# Shaping a nanobody against a bacterial pyrophosphokinase

An arginine, flanked by aromatic side chains, marks the site studied here on 2-amino-4-hydroxy-6-hydroxymethyldihydropteridine pyrophosphokinase, an enzyme of bacterial folate synthesis.

Target: MGKRVYLGLGSNLGNKEQIIKKAIDRIGERVGTVAAVSSFYKTEPWGYQSVHTFCNAAIAVDTDLSPEEVLLAVQAIERELGSKNHRKSDGSYADRLIDIDLLDYDGEVVDSYALVLPHPYMHKRTFVMEPLAEIAPQWRHPVLGKTAAEILAGLHA

Starting nanobody: QVQLVESGGGLVQAGDSLTLSCAASGRTSILKAVGWFRQHPGKEREFVASIEWSGPYTYYADSVKGRFTISRDDVKNMVYLQMNSLKPEDTAVYYCAASVFRSYGDPEEDYDYWGQGTQVTVSS

Modelled complex:
């Protein structure tokens, strides 16, 4: 009786694909069964002098956890993966290792202090919608009423 | 909803320092990043600096690196831009902006909330 959840993942540090894969493994252990994984999409940072690229993906998970429990679990995974020492060899501080965003929980609309679902402004971000539309093109945003494919098409127009 | 209010702008002389403040109120728990943009007369807004809302990392445009410092007061929900060694080229309207996704000097389109701006004028 699981609930379908969509998560966005991003990393801008080191072996970004390996870090995203590690996060997906932890999600599979703590959140639920990973039903789909998007391709990894790479972009260059705009206006920032960093030479790091960004890598983004989306996943579908079937879970028995509540929305709040999913949020707490992904935040714990972020801290565990982001708490490692990632100092660069030149002595500079490393960037944040991993972001995990809860995008949608079974089409539920939540507006509490700690949690807003679907993720606010997700529809304005190509780095969210492109990987999501790959794995779930017919997913319908419960507030906008548009599918992921339709939202992505609007961003490219 | 989140509201952002800038303060601390004004008229200063070249070489002076000035601190801008941005007060965030409302549903601030959803924020992931806060930054500063500026708009010179007749130009598009440009990125200045940003800071993670709940983390330690900061990012700066090349034009201000070494002169400007962004910082945060978590208790007051305030973000500050310390501007040192000001030049006439720093004259602009400065805007505080916030994103619900983590961002690293991203285009202004990736920021979801904006303040009304505060004028900084640096005379020779």
């Amino acid at each position: 009786m699981g609930k379908r959840v969509y998560l966005g993942l991003g990393s801008n540090l080191g072996n970004k694909e390996q870090i995203i894969k590690k996060a997906i493994d932890r999600i599979g252990e703590r959140v639920g069964t990973v039903a789909a994984v998007s391709s990894f999409y790479k972009t260059e940072p705009w206006g920032y002098q960093s030479v790091h690229t960004f890598c983004n993906a989306a996943i579908a998970v079937d879970t028995d956890l509540s929305p709040e429990e999913v949020l707490l679990a992904v935040q714990a995974i972020e801290r565990e993966l982001g708490s490692k020492n990632h100092r660069k060899s030149d002595g500079s501080y490393a960037d944040r290792l991993i972001d995990i965003d809860l995008l949608d929980y079974d089409g539920e609309v939540v507006d509490s202090y700690a949690l807003v679902l679907p993720h606010p402004y997700m529809h304005k971000r190509t780095f969210v919608m492109e990987p999501l539309a790959e794995i779930a093109p017919q997913w319908r945003h419960p507030v906008l009423g548009k599918t992921a494919a339709e939202i992505l098409a609007g961003l490219h127009a | 909803q989140v509201q952002l209010v800038e303060s601390g702008g004004g008229l200063v002389q070249a070489g002076d320092s000035l601190t801008l403040s941005c007060a965030a109120s409302g549903r601030t728990s959803i924020l992931k990043a806060v930054g500063w943009f500026r708009q010179h007369p007749g130009k598009e807004r440009e990125f200045v600096a940003s800071i993670e809302w709940s983390g330690p990392y900061t990012y700066y445009a090349d034009s201000v690196k070494g002169r400007f410092t962004i910082s945060r007061d978590d208790v007051k929900n305030m973000v500050y831009l310390q501007m040192n060694s000001l030049k006439p080229e720093d004259t602009a309207v400065y805007y505080c902006a916030a994103s619900v996704f983590r961002s690293y000097g991203d285009p202004e389109e990736d920021y979801d909330y904006w303040g009304q701006g505060t004028q900084v004028t640096v005379s020779s």

All structures and outcomes were computed, and none was confirmed by experiment. Numbering is sequential along each chain and follows no antibody scheme.

At the start, the binder's CDR3 met target Arg125 through Ser99, Phe101, Asp110 and Asp112. CDR1 lay against target Tyr113, and CDR2 against target Arg96.

## The centre of CDR3

With F101T/R102Y/G105M installed, the binder was predicted to be far inferior. No reliable pose emerged. Binder Phe101 had nestled among target Asp101, His119, Met122, Arg125, Phe127 and Val128, while binder Arg102 had paired with target Glu78 and Asp99. Threonine probably could not replace the ring, although the mutations were not separated.

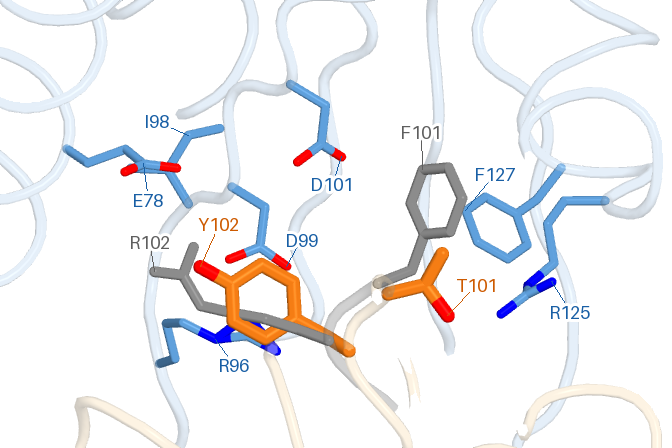
F101T/R102Y laid onto the earlier pose, with old side chains gray, new ones orange, and target residues including Asp99 and Phe127 blue. Here and below, any dashes link polar atoms that lie close in one sampled model; only those that persist from model to model count as bonds in the text.

Introducing S103Q raised predicted binding. The serine had no steady partner, whereas glutamine packed against target Phe54 and Phe127 and hydrogen-bonded to Asn56 as the pose shifted. Its length apparently let it lie along the rings and still deliver a polar tip. This became the best design so far.

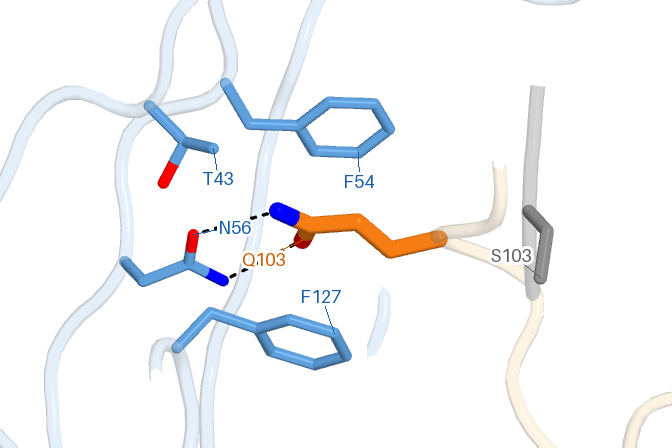
S103Q beside target Thr43, Phe54, Asn56 and Phe127.

Comparing Y57K/V100L/F101L/P107F with the best design so far gave the latter a large predicted advantage. In a shifted pose, binder Leu101 lacked the ring's contacts with target Tyr121 and Met122. Binder Lys57 also left target Ala94 and Asp95, and Phe107 lost the proline's packing on target Trp46, so several losses may have contributed.

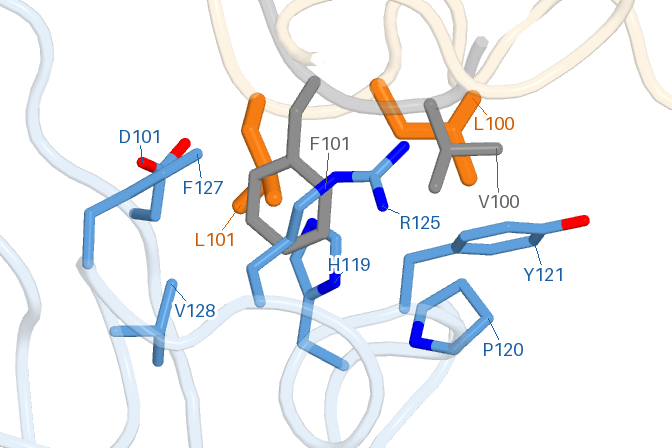
V100L/F101L beside target His119, Tyr121 and Phe127.

## CDR2 and the interface margins

For E52R, the computed verdict was a severely impaired binder. It could not be placed with confidence. In CDR2, Glu52 had formed a salt bridge with target Arg96, which also lay near binder Arg102. Another arginine in that setting plausibly crowded positive charges together.

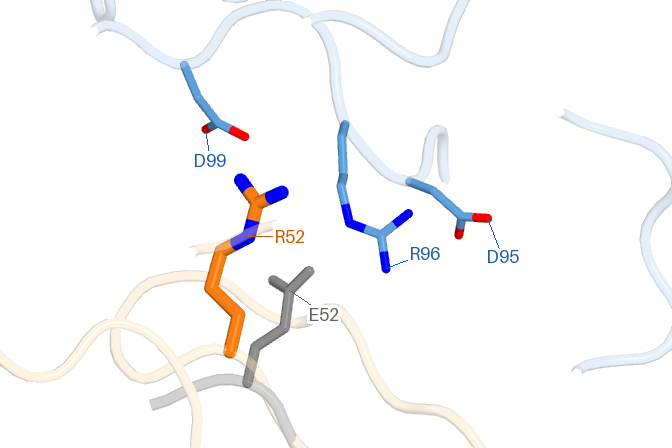
E52R with target Asp95, Arg96 and Asp99.

In brief, the prediction for G26Q/D106S/Y113L was far worse. Binder Asp106 had packed along target Trp46, Gly47 and Tyr48 and hydrogen-bonded to the Tyr48 backbone, but serine retained only Trp46. Binder Leu113 still met target Tyr121, and binder Gln26 made little contact. The lost loop contacts may have mattered, although the whole pose also moved.

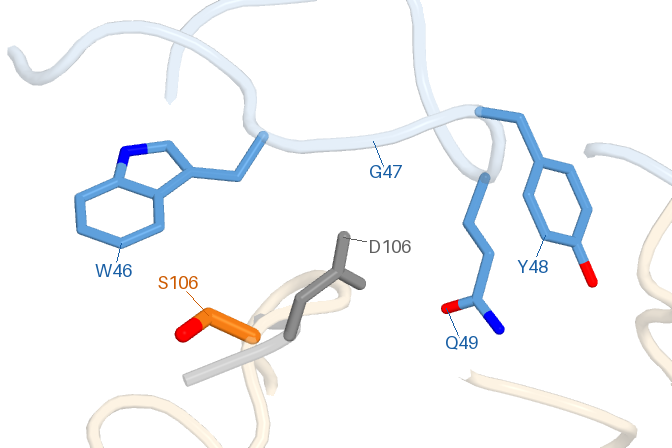
D106S beside target Trp46, Gly47 and Tyr48.

S29E/Y104N/Y113P greatly weakened predicted binding. No dependable complex was obtained. Binder Ser29 had hydrogen-bonded to the backbone of target Tyr113, while the binder's own Tyr113 had rested on target Tyr121. Proline might have distorted the base of CDR3, but the cause remained unresolved.

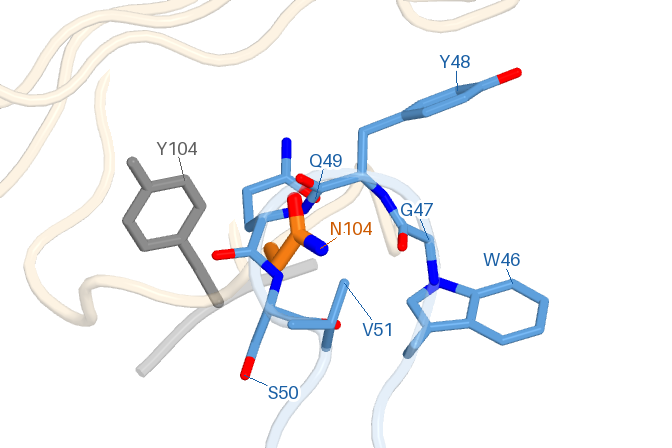
Y104N laid onto the earlier pose, near target Tyr48, Gln49 and Ser50.

## Around target Phe54 and Arg96

With Q103R installed, the nanobody was predicted to be an inferior binder. Arginine still packed on target Phe54 and Phe127, but hydrogen-bonded to Thr43 instead of Asn56, and binder Phe101 lost contact with target Tyr121. This lone mutation suggested that length was insufficient and that a neutral amide suited the site better.

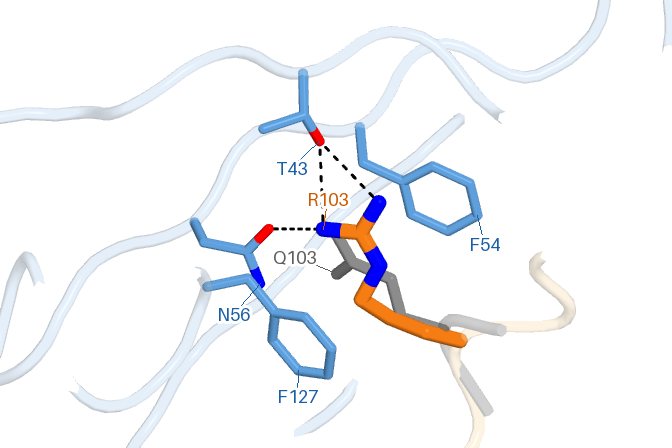
Q103R beside target Thr43, Phe54, Asn56 and Phe127.

Introducing G55D left predicted binding about the same. The CDR2 glycine had grazed target Asn85, and aspartate merely grazed target Arg96. Binder Ser99 regained a hydrogen bond to target Arg125 without evident benefit, and the mutation was not kept.

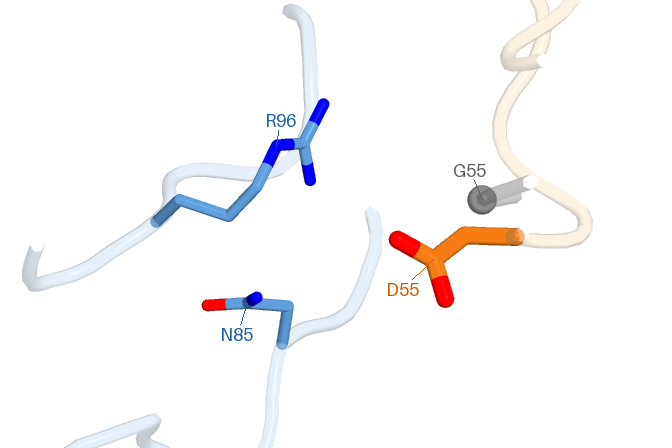
G55D near target Asn85 and Arg96.

Between Q103R/Y104D/D106V and the best design so far, the predicted advantage stayed with the latter. Binder Asp104 gained hydrogen bonds to target Asn12, Ser50 and His52 in a shifted pose. These apparently did not offset losing the bonds from binder Gln103 to target Asn56 and from binder Asp106 to target Tyr48.

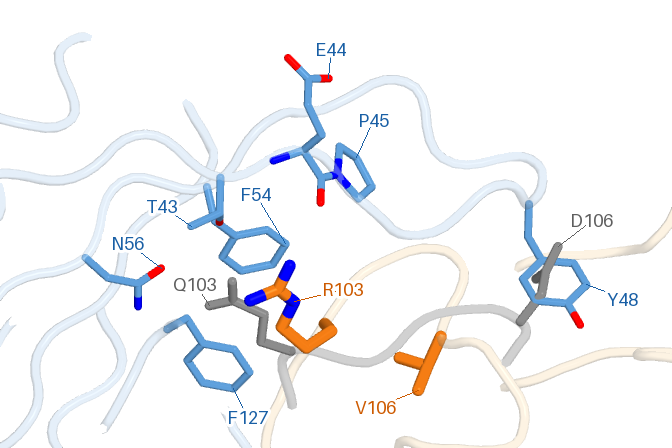
Q103R/D106V near target Tyr48, Phe54, Asn56 and Phe127.

For V100P/R102A/Y104I/D106V, the computed verdict was an improved binder. Binder Pro100 added target His119 to its position's contacts with Pro120 and Tyr121, and may have stiffened the loop. Binder Ala102 gave up salt bridges to target Glu78 and Asp99 but removed a like charge beside Arg96. Binder Ile104 had no steady partner, Val106 packed on target Tyr48, and Lys32 paired with target Asp101. No mutation could be credited alone, and all were carried forward.

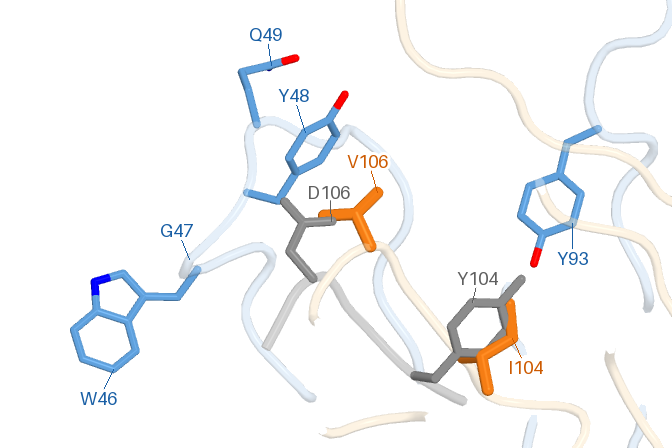
Y104I/D106V near target Trp46, Tyr48 and Gln49.

## The Tyr121 surface and Asp99 strand of the target

Put briefly, P56N/F101L/D112L was predicted to be much worse. The model found no trustworthy pose. Binder Pro56 had made little contact, so the likelier causes were loss of the Phe101 ring and of the salt bridge from binder Asp112 to target Arg125.

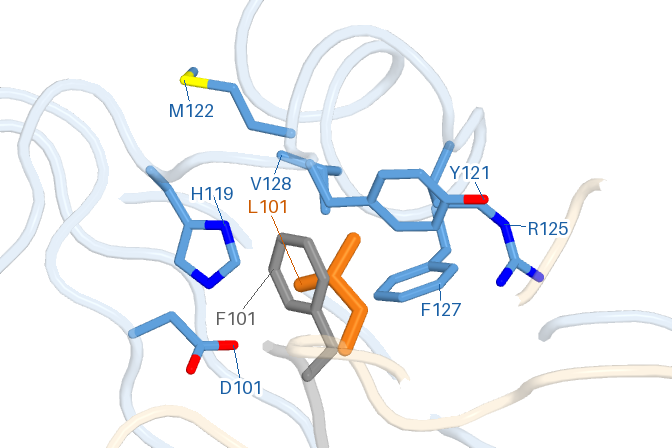
F101L with target His119, Met122, Arg125 and Phe127.

E52R/P56G/P100V/Q103P weakened predicted binding. Binder Arg52 now formed a salt bridge with target Asp99, and Val100 preserved the proline's contacts. Binder Pro103, however, lost target Asn56 and Phe127 and only brushed Phe54, making it the most plausible liability.

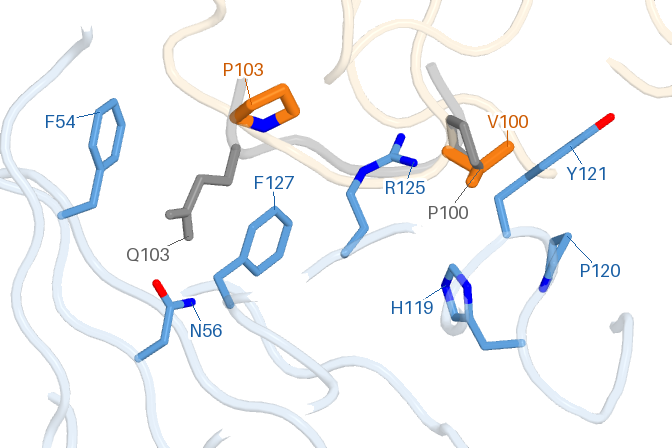
P100V/Q103P near target Phe54, Asn56, His119 and Tyr121.

With D112I installed, the binder was predicted to be far poorer. Its placement became uncertain. Binder Asp112 had packed on target Tyr121 and paired with target Arg125. Isoleucine could offer packing but no countercharge, so this isolated mutation pointed to the salt bridge as an anchor.

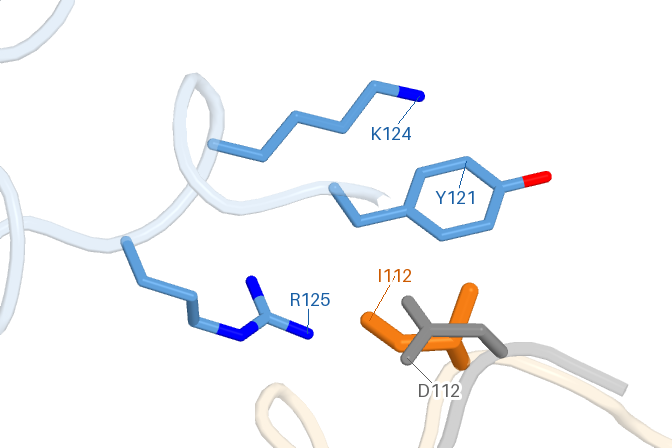
D112I with target Tyr121, Lys124 and Arg125.

Introducing S29A/E52R/P107S raised predicted binding. Binder Glu52 had by now no steady partner, whereas Arg52 paired with target Asp99. Binder Ser54 also gained a hydrogen bond to that aspartate, and Gln103 gained one to target Thr43. Binder Ala29 lost its position's bond to the target Tyr113 backbone, and Ser107 made no lasting contact.

E52R had been very damaging while the binder still carried Arg102. Removing that arginine plausibly freed target Asp99 and eased the crowding of charge, although the accompanying mutations may also have helped. This variant became the best design so far.

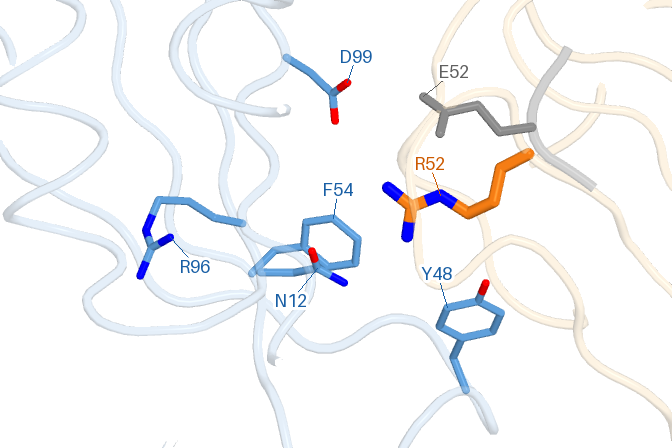
E52R near target Phe54, Arg96 and Asp99.

## The target's Trp46 loop and its surroundings

Setting Y59I/Q103M/G105I against the best design so far left the variant at a predicted disadvantage. Binder Met103 retained packing on target Phe54 and Phe127 but lacked the amide's hydrogen bonds to Thr43 and Asn56. Binder Ile59 also lost target Tyr48 as the pose shifted, and Ile105 added little contact in return.

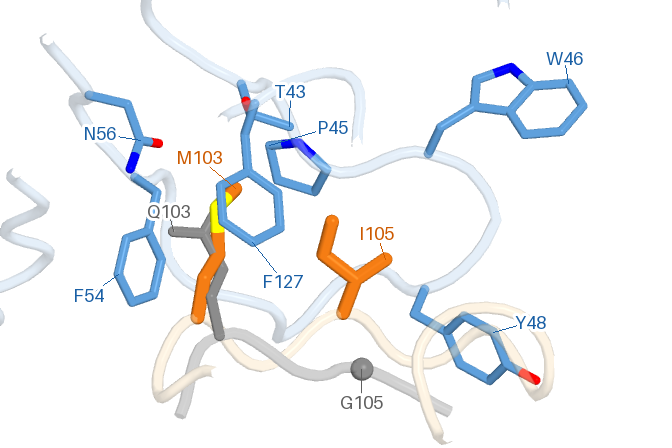
Q103M/G105I near target Thr43, Trp46, Asn56 and Phe127.

For K32S/V106I/Y113W, the computed verdict was a greatly impaired binder. Binder Ser32 could not maintain the salt bridge to target Asp101. Binder Ile106 lost the valine's packing on target Trp46 and Gly47 and its backbone hydrogen bond with Trp46. Either loss could have mattered, whereas binder Trp113 still met target Tyr121.

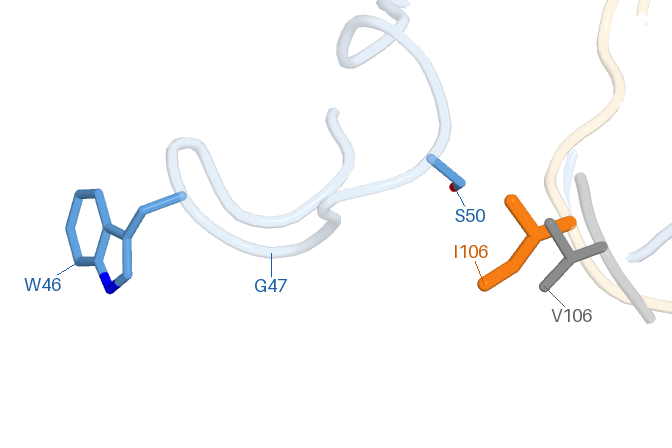
V106I near target Trp46, Gly47 and Ser50.

In a word, the prediction for G55D/S99A/G105T/D110G was worse. Binder Asp55 gained a salt bridge to target Arg96, and Gly110 kept the backbone bond to target Arg125. However, hydrogen bonds from binder positions 99, 54 and 103 to target Arg125, Asp99 and Thr43, respectively, disappeared, perhaps outweighing the new charge pair.

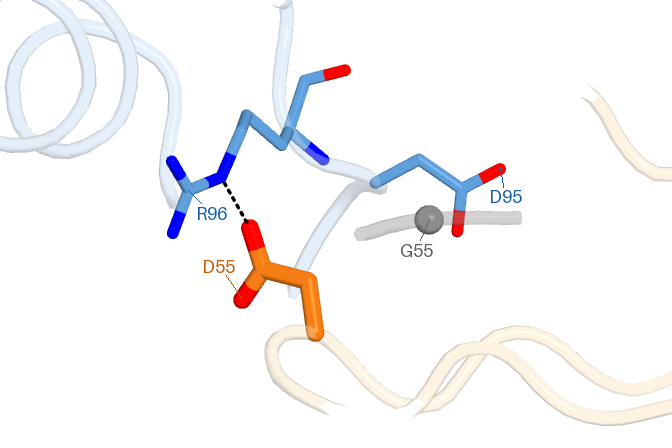
G55D beside target Asp95 and Arg96, with the old binder laid onto the new pose.

## The whole interface

The best design overall carried S29A/E52R/V100P/R102A/S103Q/Y104I/D106V/P107S. It had a confidently modelled interface and was predicted to bind far better than the starting nanobody.

Final nanobody: QVQLVESGGGLVQAGDSLTLSCAASGRTAILKAVGWFRQHPGKEREFVASIRWSGPYTYYADSVKGRFTISRDDVKNMVYLQMNSLKPEDTAVYYCAASPFAQIGVSEEDYDYWGQGTQVTVSS

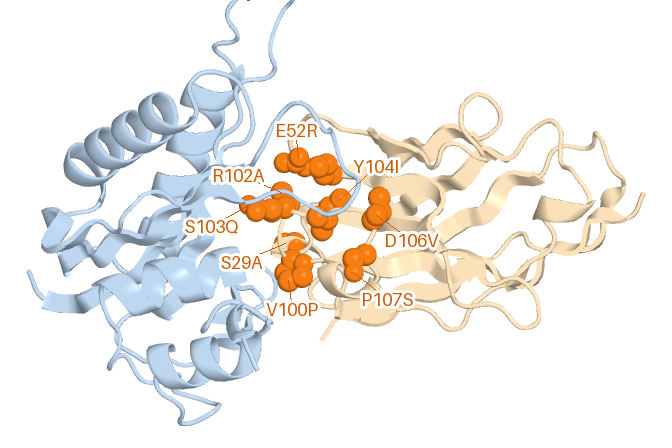
The final complex, with the target pale blue, the binder pale orange, and side chains that differ from the start as orange spheres.

The predictions most directly favored glutamine at binder position 103, packing on target Phe54 and Phe127 while bonding to Asn56, and aspartate at 112, facing target Arg125. Combined mutations also supported an aromatic ring at binder position 101, lysine at 32 opposite target Asp101, proline at 100 against target His119, and valine at 106 along target Trp46. Arginine at binder position 52, reaching target Asp99, was favored only in a design with alanine at 102 and glutamine at 103.

The predictions argued against shrinking binder Phe101, making Asp112 hydrophobic, exchanging Gln103 for arginine, methionine or proline, and gathering positive charge beside target Arg96.